The starting design was a 93-residue helical minibinder, modelled against a carboxymuconolactone decarboxylase-like domain-containing protein from Actinomycetes. Its third helix lay across the target's helical surface, flanked by its second and fifth.

Target sequence: MSTPLYLDKAVPAAYAAATDLAREAGVAAEAAGLDRLLVELVNLRVSQLNSCAFCIDLHHRRAVRAGESERRLAVLPAWSETGLFTVQERAALALAESITTLPDADTRRRTEDDSRTVLGDGAFAAVAWVALTMNAFNRISMTSHHPVR

Starting design: PPRFSEEDLEEIREIFKEFDIDLDALKELMELGEELLVRYILGYLWFQGYYYADDDPEFARAFRKLLRIVERWAEANNDDRFAKFLRYYDRWV

Predicted starting complex, target first:
Amino acid sequence: MSTPLYLDKAVPAAYAAATDLAREAGVAAEAAGLDRLLVELVNLRVSQLNSCAFCIDLHHRRAVRAGESERRLAVLPAWSETGLFTVQERAALALAESITTLPDADTRRRTEDDSRTVLGDGAFAAVAWVALTMNAFNRISMTSHHPVR
Amino acid sequence: PPRFSEEDLEEIREIFKEFDIDLDALKELMELGEELLVRYILGYLWFQGYYYADDDPEFARAFRKLLRIVERWAEANNDDRFAKFLRYYDRWV
């Protein structure tokens, strides 16, 4: 096995641009009134769906630091089966899963319409950009083989 | 526009070397512009530095040095975008 090639080191200008996108997604989330816990739930759920171990560990730690409960984190993969998540959180998670898994067009349209109704345009757009950027960073880290420490 | 001091550039080089960040990447970023180097450092701190700082006191000290270097650069350039980013970053760390 050859030594992993870290994409963030190999093409630093591209990585810098990607981090600017992540920063702007975070700014949009703050401007839309989304709290840190909701944003980290989205980041963590997307990372679970893509099986990015580095990103799962990172965002788990960030959620705990932000005050997230161990119980909510433990059941996050089954969030739809419990009442532990708010209406806004459920809408954000459904949208993030839709963006990540890309189900059929009718299902996507229904999910997007439902989530937009709950979140409103600003928060809907912010959640979408958070999920899009997390998907990109999942793939950067997985392809780079960033280690879990 | 104000540039990084020689002292700050040397600290960046030493930190990049210590954490096995390619010095050719530093040279490339400097050739493209100091703003791009700042953006790279902030991205690295955001996605990797925060993670390692919890588990490695030497990384945490180096991480704080990088943050202070960026703060000085941003102040010298009257660039409020990085002050806003730094406040946002502290909220997540």
């Amino acid at each position: 096995m050859s030594t992993p090639l870290y994409l963030d080191k190999a093409v630093p200008a591209a990585y810098a641009a990607a981090t600017d996108l992540a920063r702007e997604a975070g700014v949009a989330a703050e401007a839309a009134g989304l709290d840190r816990l909701l944003v980290e739930l989205v980041n963590l759920r997307v990372s679970q769906l893509n099986s990015c171990a580095f990103c799962i560990d990172l965002h788990h730690r960030r959620a705990v630091r932000a005050g997230e409960s161990e119980r909510r984190l433990a059941v996050l993969p089954a969030w739809s089966e419990t009442g532990l998540f708010t209406v806004q959180e459920r809408a954000a998670l459904a949208l993030a899963e839709s963006i990540t898994t890309l189900p059929d067009a009718d299902t996507r349209r229904r999910t997007e319409d439902d989530s937009r109704t709950v979140l409103g345009d600003g928060a809907f757009a912010a959640v979408a950009w958070v999920a899009l950027t997390m998907n990109a960073f999942n793939r950067i880290s997985m392809t780079s083989h960033h280690p879990v420490r | 526009p104000p540039r990084f001091s020689e002292e700050d550039l040397e600290e960046i080089r030493e930190i990049f070397k210590e954490f096995d960040i390619d010095l050719d990447a530093l040279k490339e970023l400097m050739e493209l512009g100091e703003e791009l180097l700042v953006r790279y450092i902030l991205g690295y701190l955001w996605f990797q530095g925060y993670y390692y700082a919890d588990d490695d006191p030497e990384f945490a000290r180096a991480f704080r040095k990088l943050l202070r270097i960026v703060e000085r650069w941003a102040e010298a350039n009257n660039d409020d975008r990085f002050a806003k980013f730094l406040r946002y970053y502290d909220r997540w760390v």

Binder Asp20 and Ile21 met target Lys9, while Glu28 and Leu29 covered target Pro12. The third helix presented a row of aromatic side chains, followed by Asp54 and Asp55, which paired with target Arg65 and Arg61. The binder's C-terminal end reached target Glu30 and Arg36. All structures and changes in binding described here were computed, and none was measured.

The first round, D20S, left predicted binding about the same. Binder loop residue Asp20 had hydrogen-bonded to target Lys9 through its backbone, which serine could in principle also do, but the variant could not be placed reliably. The starting design remained the reference, the best design so far, on which each round built.

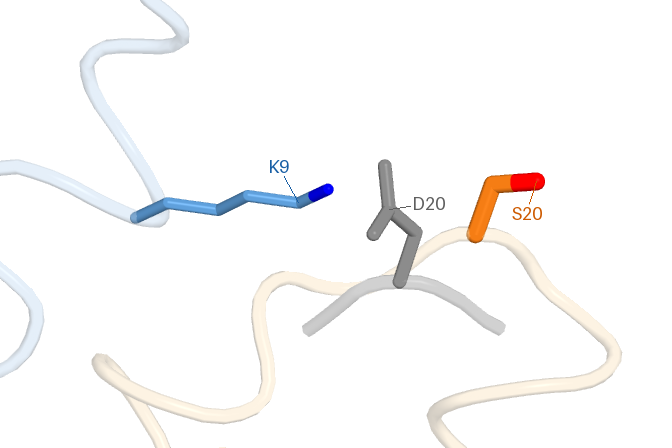
D20S beside target Lys9, with the old side chain gray, the new one orange and target residues blue. Dashes in these pictures mark polar contacts in a single prediction; the discussion ignores those that don't recur across predictions.

E28F/F47L/Y52F was predicted to bind more weakly. Binder Glu28 had rested on target Pro12, Phe47 on Ala22 and Phe137, and Tyr52 on Arg149. The new pose was uncertain, and no single replacement could be blamed.

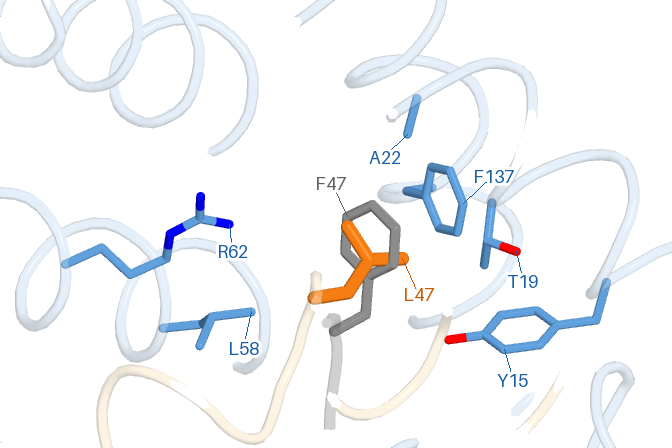
F47L among target Tyr15, Ala22, Leu58, Arg62 and Phe137.

Y44E underperformed in silico. Tyr44, on the binder's third helix, had only grazed target Tyr15. A carboxylate near that ring and the acidic target Asp8 may have been unwelcome, though no dependable pose emerged to support this.

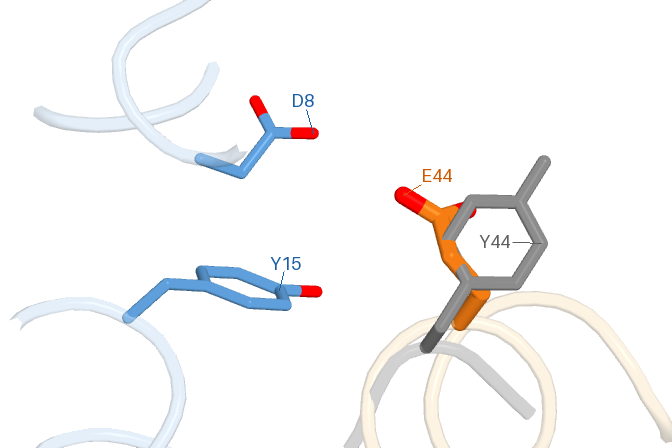
Y44E near target Asp8 and Tyr15.

D54E gave a better predicted binder and became the reference. Binder Asp54 had formed a salt bridge with target Arg65. Glutamate kept it, lay against that arginine and also paired with target Arg61. The extra methylene probably let the same charge reach further into this basic patch.

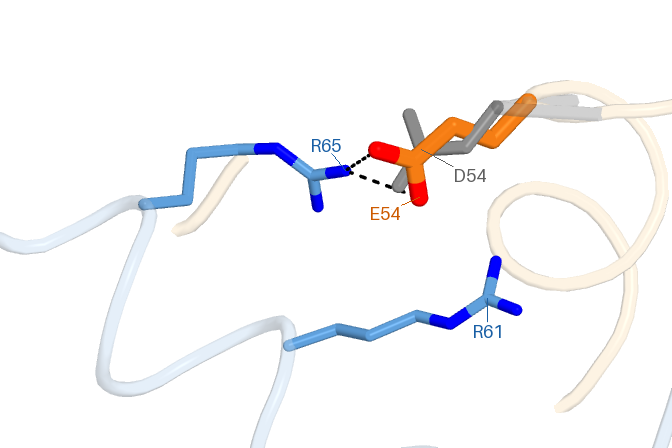
D54E with target Arg61 and Arg65.

Y40F/Y52F/V93T was expected to be a much weaker binder. Binder Tyr40 had hydrogen-bonded to the backbone of target Asp8 while packing against Pro12 and Tyr15. Binder Tyr52 had touched target Phe54 and Arg149, and the backbone of Val93 had bonded to target Arg65. Removing the Tyr40 hydroxyl was a plausible cause, but the replacements came together and left the pose unresolved.

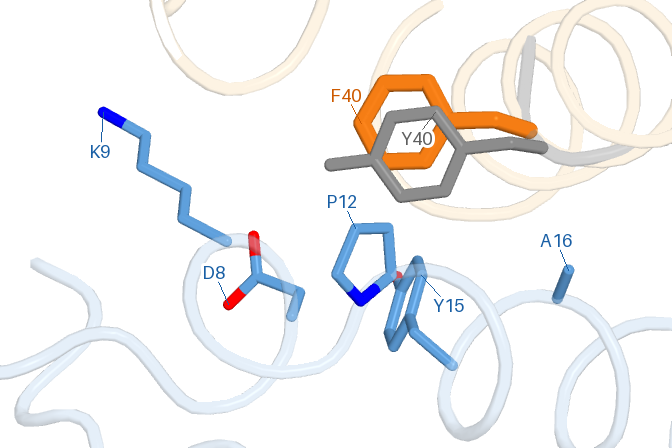
Y40F among target Asp8, Lys9, Pro12, Tyr15 and Ala16.

With Y51A, the design was far inferior by the score. Tyr51, on the binder's third helix, had nestled among target Phe54, Asp57, Leu58, Arg61 and Arg149, hydrogen-bonding to Asp57 and the Arg149 backbone. Alanine offered neither ring nor hydroxyl, and the model found no convincing placement, suggesting that this tyrosine was an anchor.

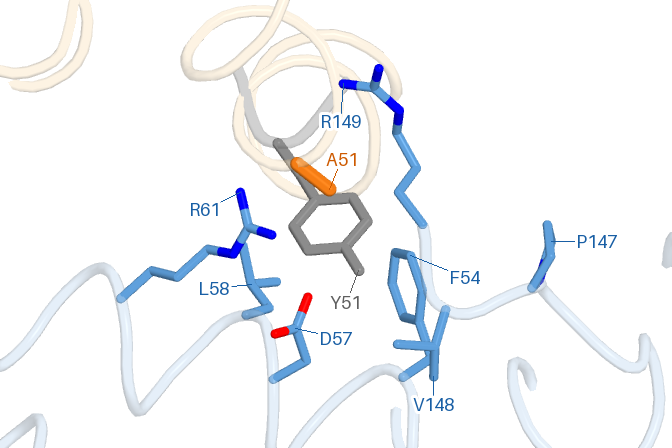
Y51A facing target Phe54, Asp57, Leu58, Arg61 and Arg149.

D22P was predicted to bind more tightly and was carried forward. Binder Asp22, in the loop before the second helix, had made no lasting contact, whereas proline packed against target Lys9. Its ring may have suited the lysine's aliphatic stretch while also stiffening the loop.

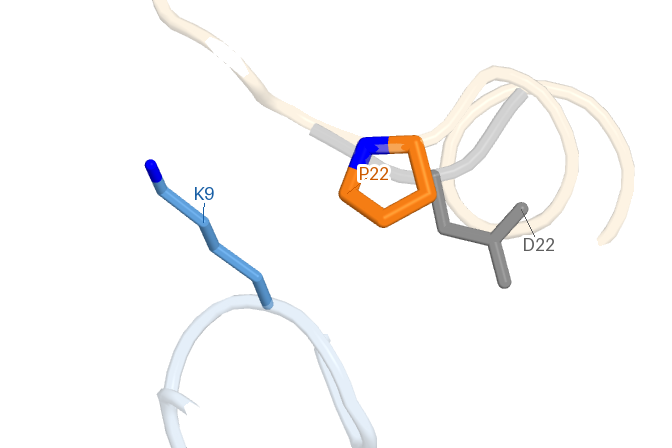
D22P next to target Lys9.

F47G/K84E/F85W outperformed the reference in silico and took its place. Binder Phe47 had leaned on target Phe137, while glycine only brushed target Tyr15, Phe54 and Leu58. On the fifth helix, position 84 stayed off the interface, Trp85 kept its predecessor's contact with target Arg23, and binder Tyr88 gained one there. Less crowding at 47 or a broader ring against the arginine could have helped, but the effects could not be separated.

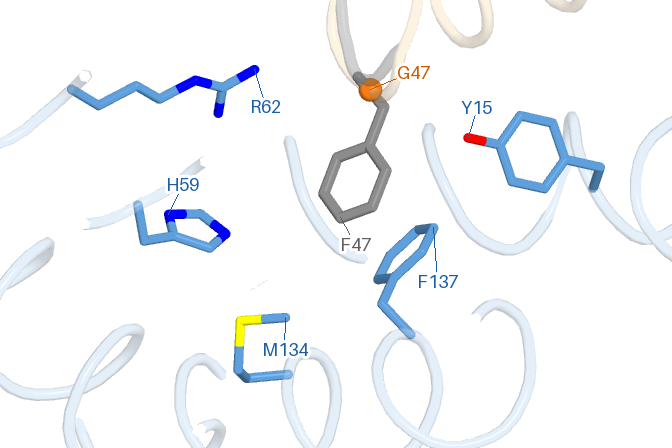
F47G near target Tyr15, Arg62, Met134 and Phe137.

R91P made a poorer predicted binder. Binder Arg91 had formed a salt bridge with target Glu30 and a backbone hydrogen bond to Arg36, whereas proline merely skimmed target Arg65. Binder Trp92 also lost its packing on target Arg36 and Val39. Proline, uncharged and without a backbone NH, probably disturbed the end of the fifth helix, at a cost that new contacts elsewhere did not repay.

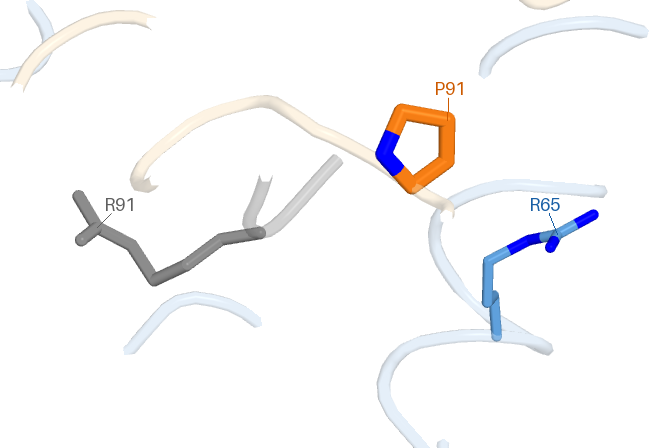
R91P near target Arg65, with the old binder laid onto the new pose.

W92N was expected to be a stronger binder, and it became the new reference. In the binder's tail, Trp92 had lain against target Arg36, Val39 and Glu40. Asparagine hydrogen-bonded to target Glu30 instead, while binder Tyr88 gained packing on target Val27 and Glu30, and Tyr89 on Arg23. The smaller, polar residue apparently let the fifth helix settle more closely.

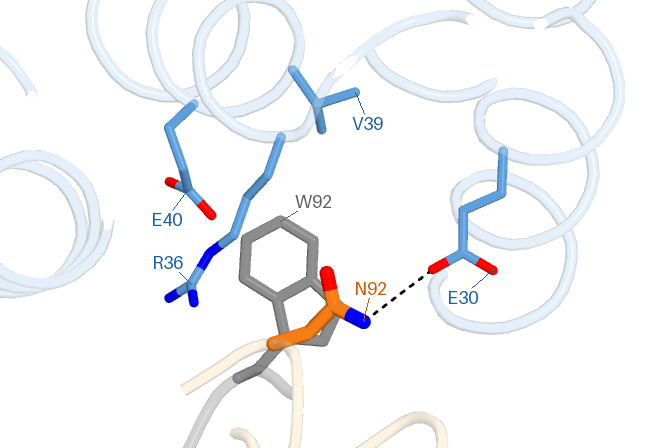
W92N with target Glu30, Arg36, Val39 and Glu40.

Y88M was predicted to bind far more weakly. Binder Tyr88 had spanned target Arg23, Gly26, Val27 and Glu30, but methionine retained only Arg23. Binder Tyr89 also lost its hydrogen bond to that arginine, although Asn92 gained one to target Arg36. A flat ring likely covered the shallow surface at the glycine better than a flexible chain could.

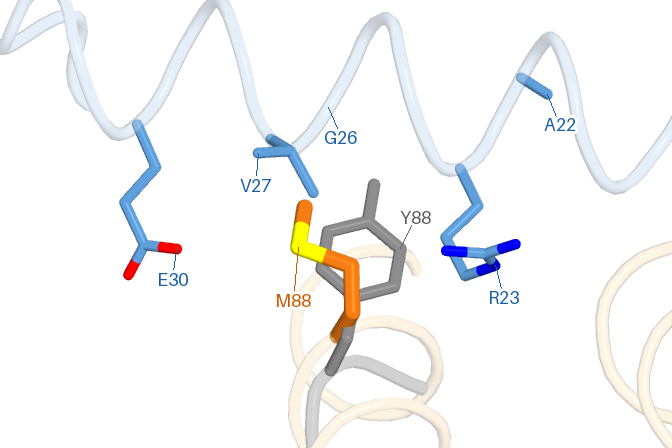
Y88M along target Arg23, Gly26, Val27 and Glu30.

F19E/D20N/A25K proved inferior by the score. Binder position 19 kept its backbone hydrogen bond to target Lys9, but Asn20 lost the one Asp20 had made. Binder Lys25 touched target Pro12 as alanine had, while Glu28 slipped off it. The grip on this end of the target seemed looser, with no single replacement clearly responsible.

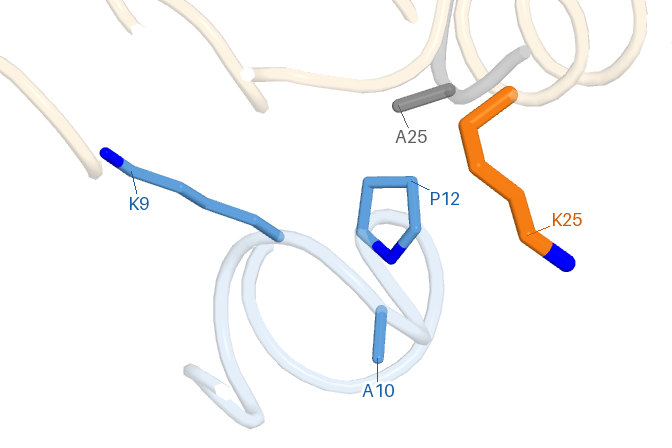
A25K near target Lys9, Ala10 and Pro12.

R64F made no appreciable difference in silico and was not kept. Neither side chain at this position on the binder's fourth helix made steady contact with the target.

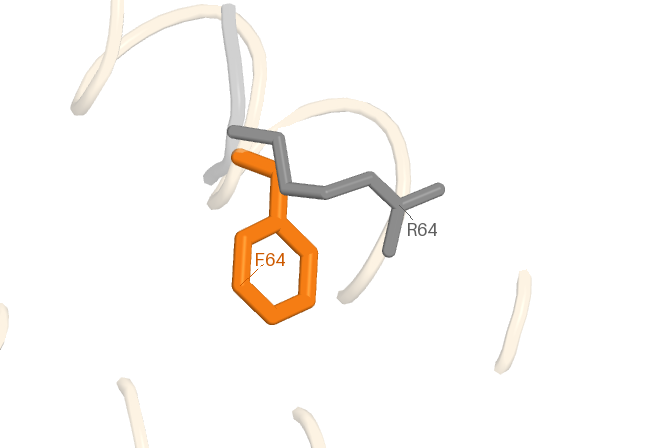
R64F, with no target residue close enough to be drawn.

For Y51F, the prediction was weaker binding. Without its hydroxyl, binder residue 51 lost both its hydrogen bonds and its steady packing. The salt bridge from binder Glu54 to target Arg61 also disappeared, as did the hydrogen bond from binder Gln48 to target Asp8. Taken with the larger loss for alanine, this suggested that the ring had value but needed the hydroxyl to seat it.

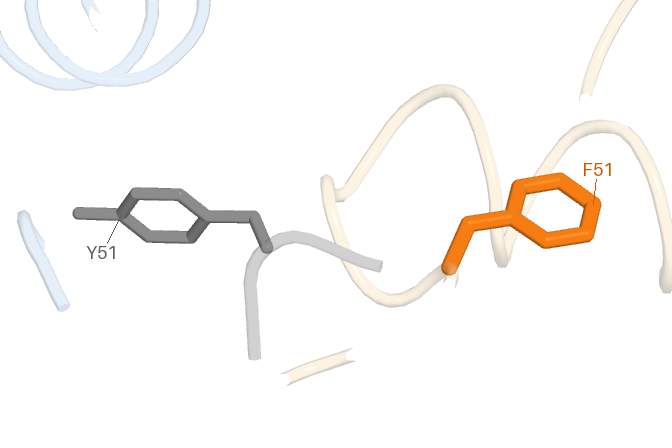
Y51F, with the old binder laid onto the new pose and no target residue close enough to be drawn.

K27E was about level with the reference by the score and was set aside. The charge reversal lay on the binder's second helix, where neither residue engaged the target.

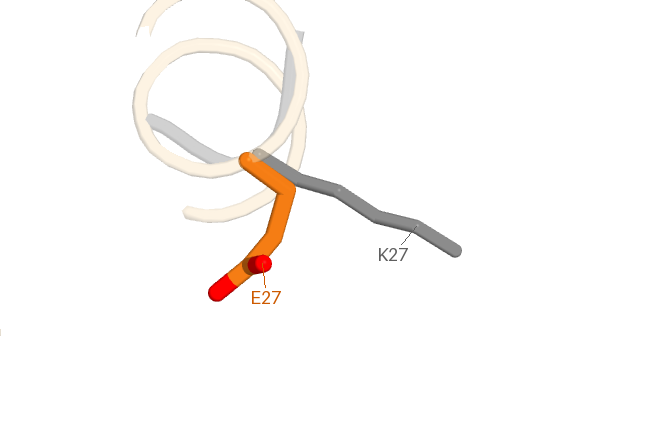
K27E, with no target residue near enough to be shown.

A60M yielded a much poorer predicted binder. This position on the binder's fourth helix had no steady target contact before or after, and binder Leu36 even gained one with target Ala13. The contacts did not explain the loss, though methionine may have crowded the binder's own fold.

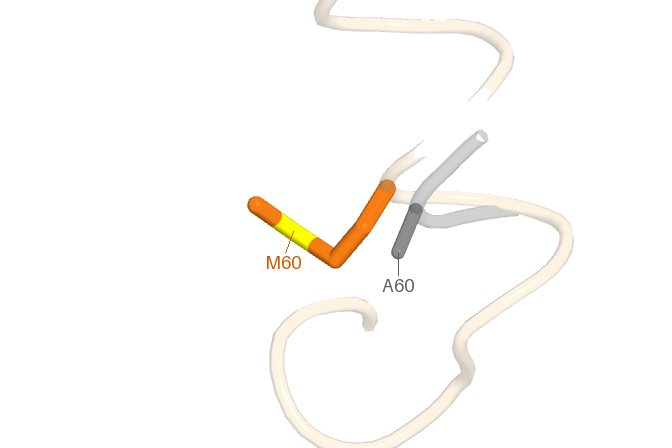
A60M, with no target residue within drawing distance.

E14R/E28A/D79S was expected to bind about as well as the reference, which stayed in place. Binder positions 14 and 79 remained off the interface. Ala28 gave up the glutamate's contact with target Pro12, suggesting that this contact mattered little, unless the other replacements compensated.

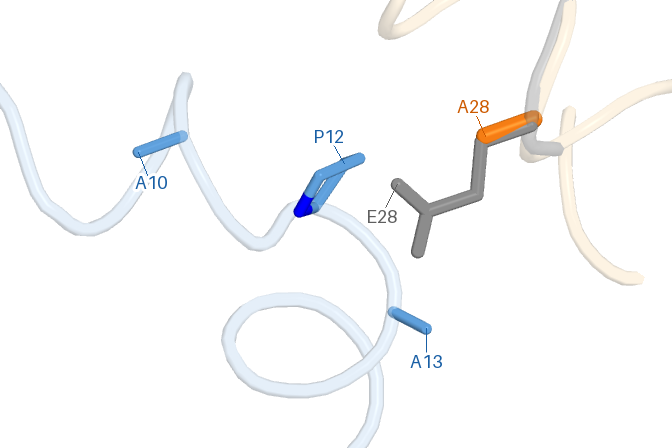
E28A near target Ala10, Pro12 and Ala13.

Y89E underperformed badly in silico. Binder Tyr89 had packed against target Arg23 and hydrogen-bonded to it. Glutamate instead paired with target Arg36 and Arg62, and the pose shifted. Despite gains at target Ala16 and Asp20, binder Ile21, Trp46 and Gln48 lost contacts with target Lys9, Ala22 and Asp8, respectively. The new salt bridges seemed to come at the expense of the wider fit.

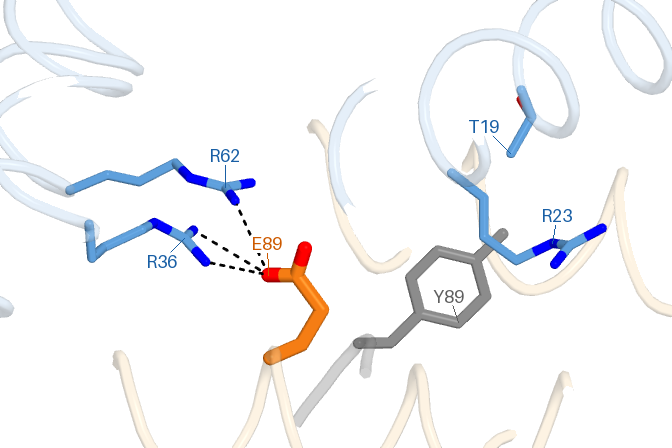
Y89E among target Thr19, Arg23, Arg36 and Arg62.

The best design overall carried D22P/F47G/K84E/D54E/F85W/W92N. It had a confidently modelled interface and was predicted to bind far more tightly than the starting design.

Final design: PPRFSEEDLEEIREIFKEFDIPLDALKELMELGEELLVRYILGYLWGQGYYYAEDDPEFARAFRKLLRIVERWAEANNDDRFAEWLRYYDRNV

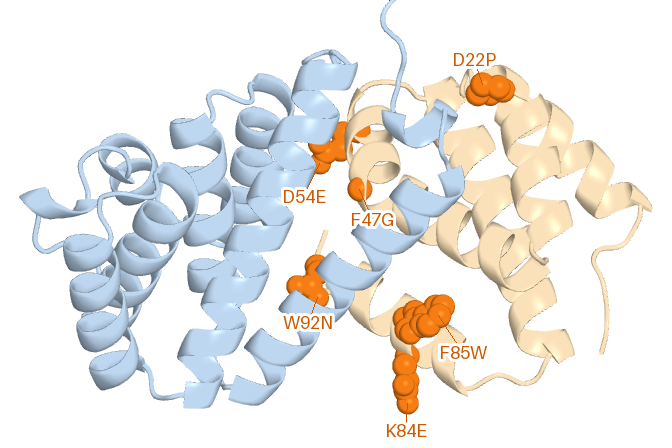
The final complex, with the target pale blue, the binder pale orange and side chains that differ from the start as orange spheres.

The predictions favored a binder built around aromatic anchors. Position 51 needed tyrosine, with its ring against target Phe54 and Leu58 and hydrogen bonds to Asp57 and the Arg149 backbone. Binder Tyr88 and Tyr89 suited the target helix running from Arg23 to Glu30, and Tyr44 was preferred to glutamate near target Tyr15. Binder Tyr40, Tyr52, Gly47 and Trp85 also belonged to the favored interface, but were never tested individually.

Around these anchors, the models preferred glutamate at binder position 54 for target Arg61 and Arg65, proline at 22 against target Lys9, and arginine at 91 with asparagine at 92 for target Glu30. They disfavored stripping the ring or hydroxyl from the tyrosines tested, proline at 91, methionine at 60, and an acid at 89, where added salt bridges came with a displaced pose.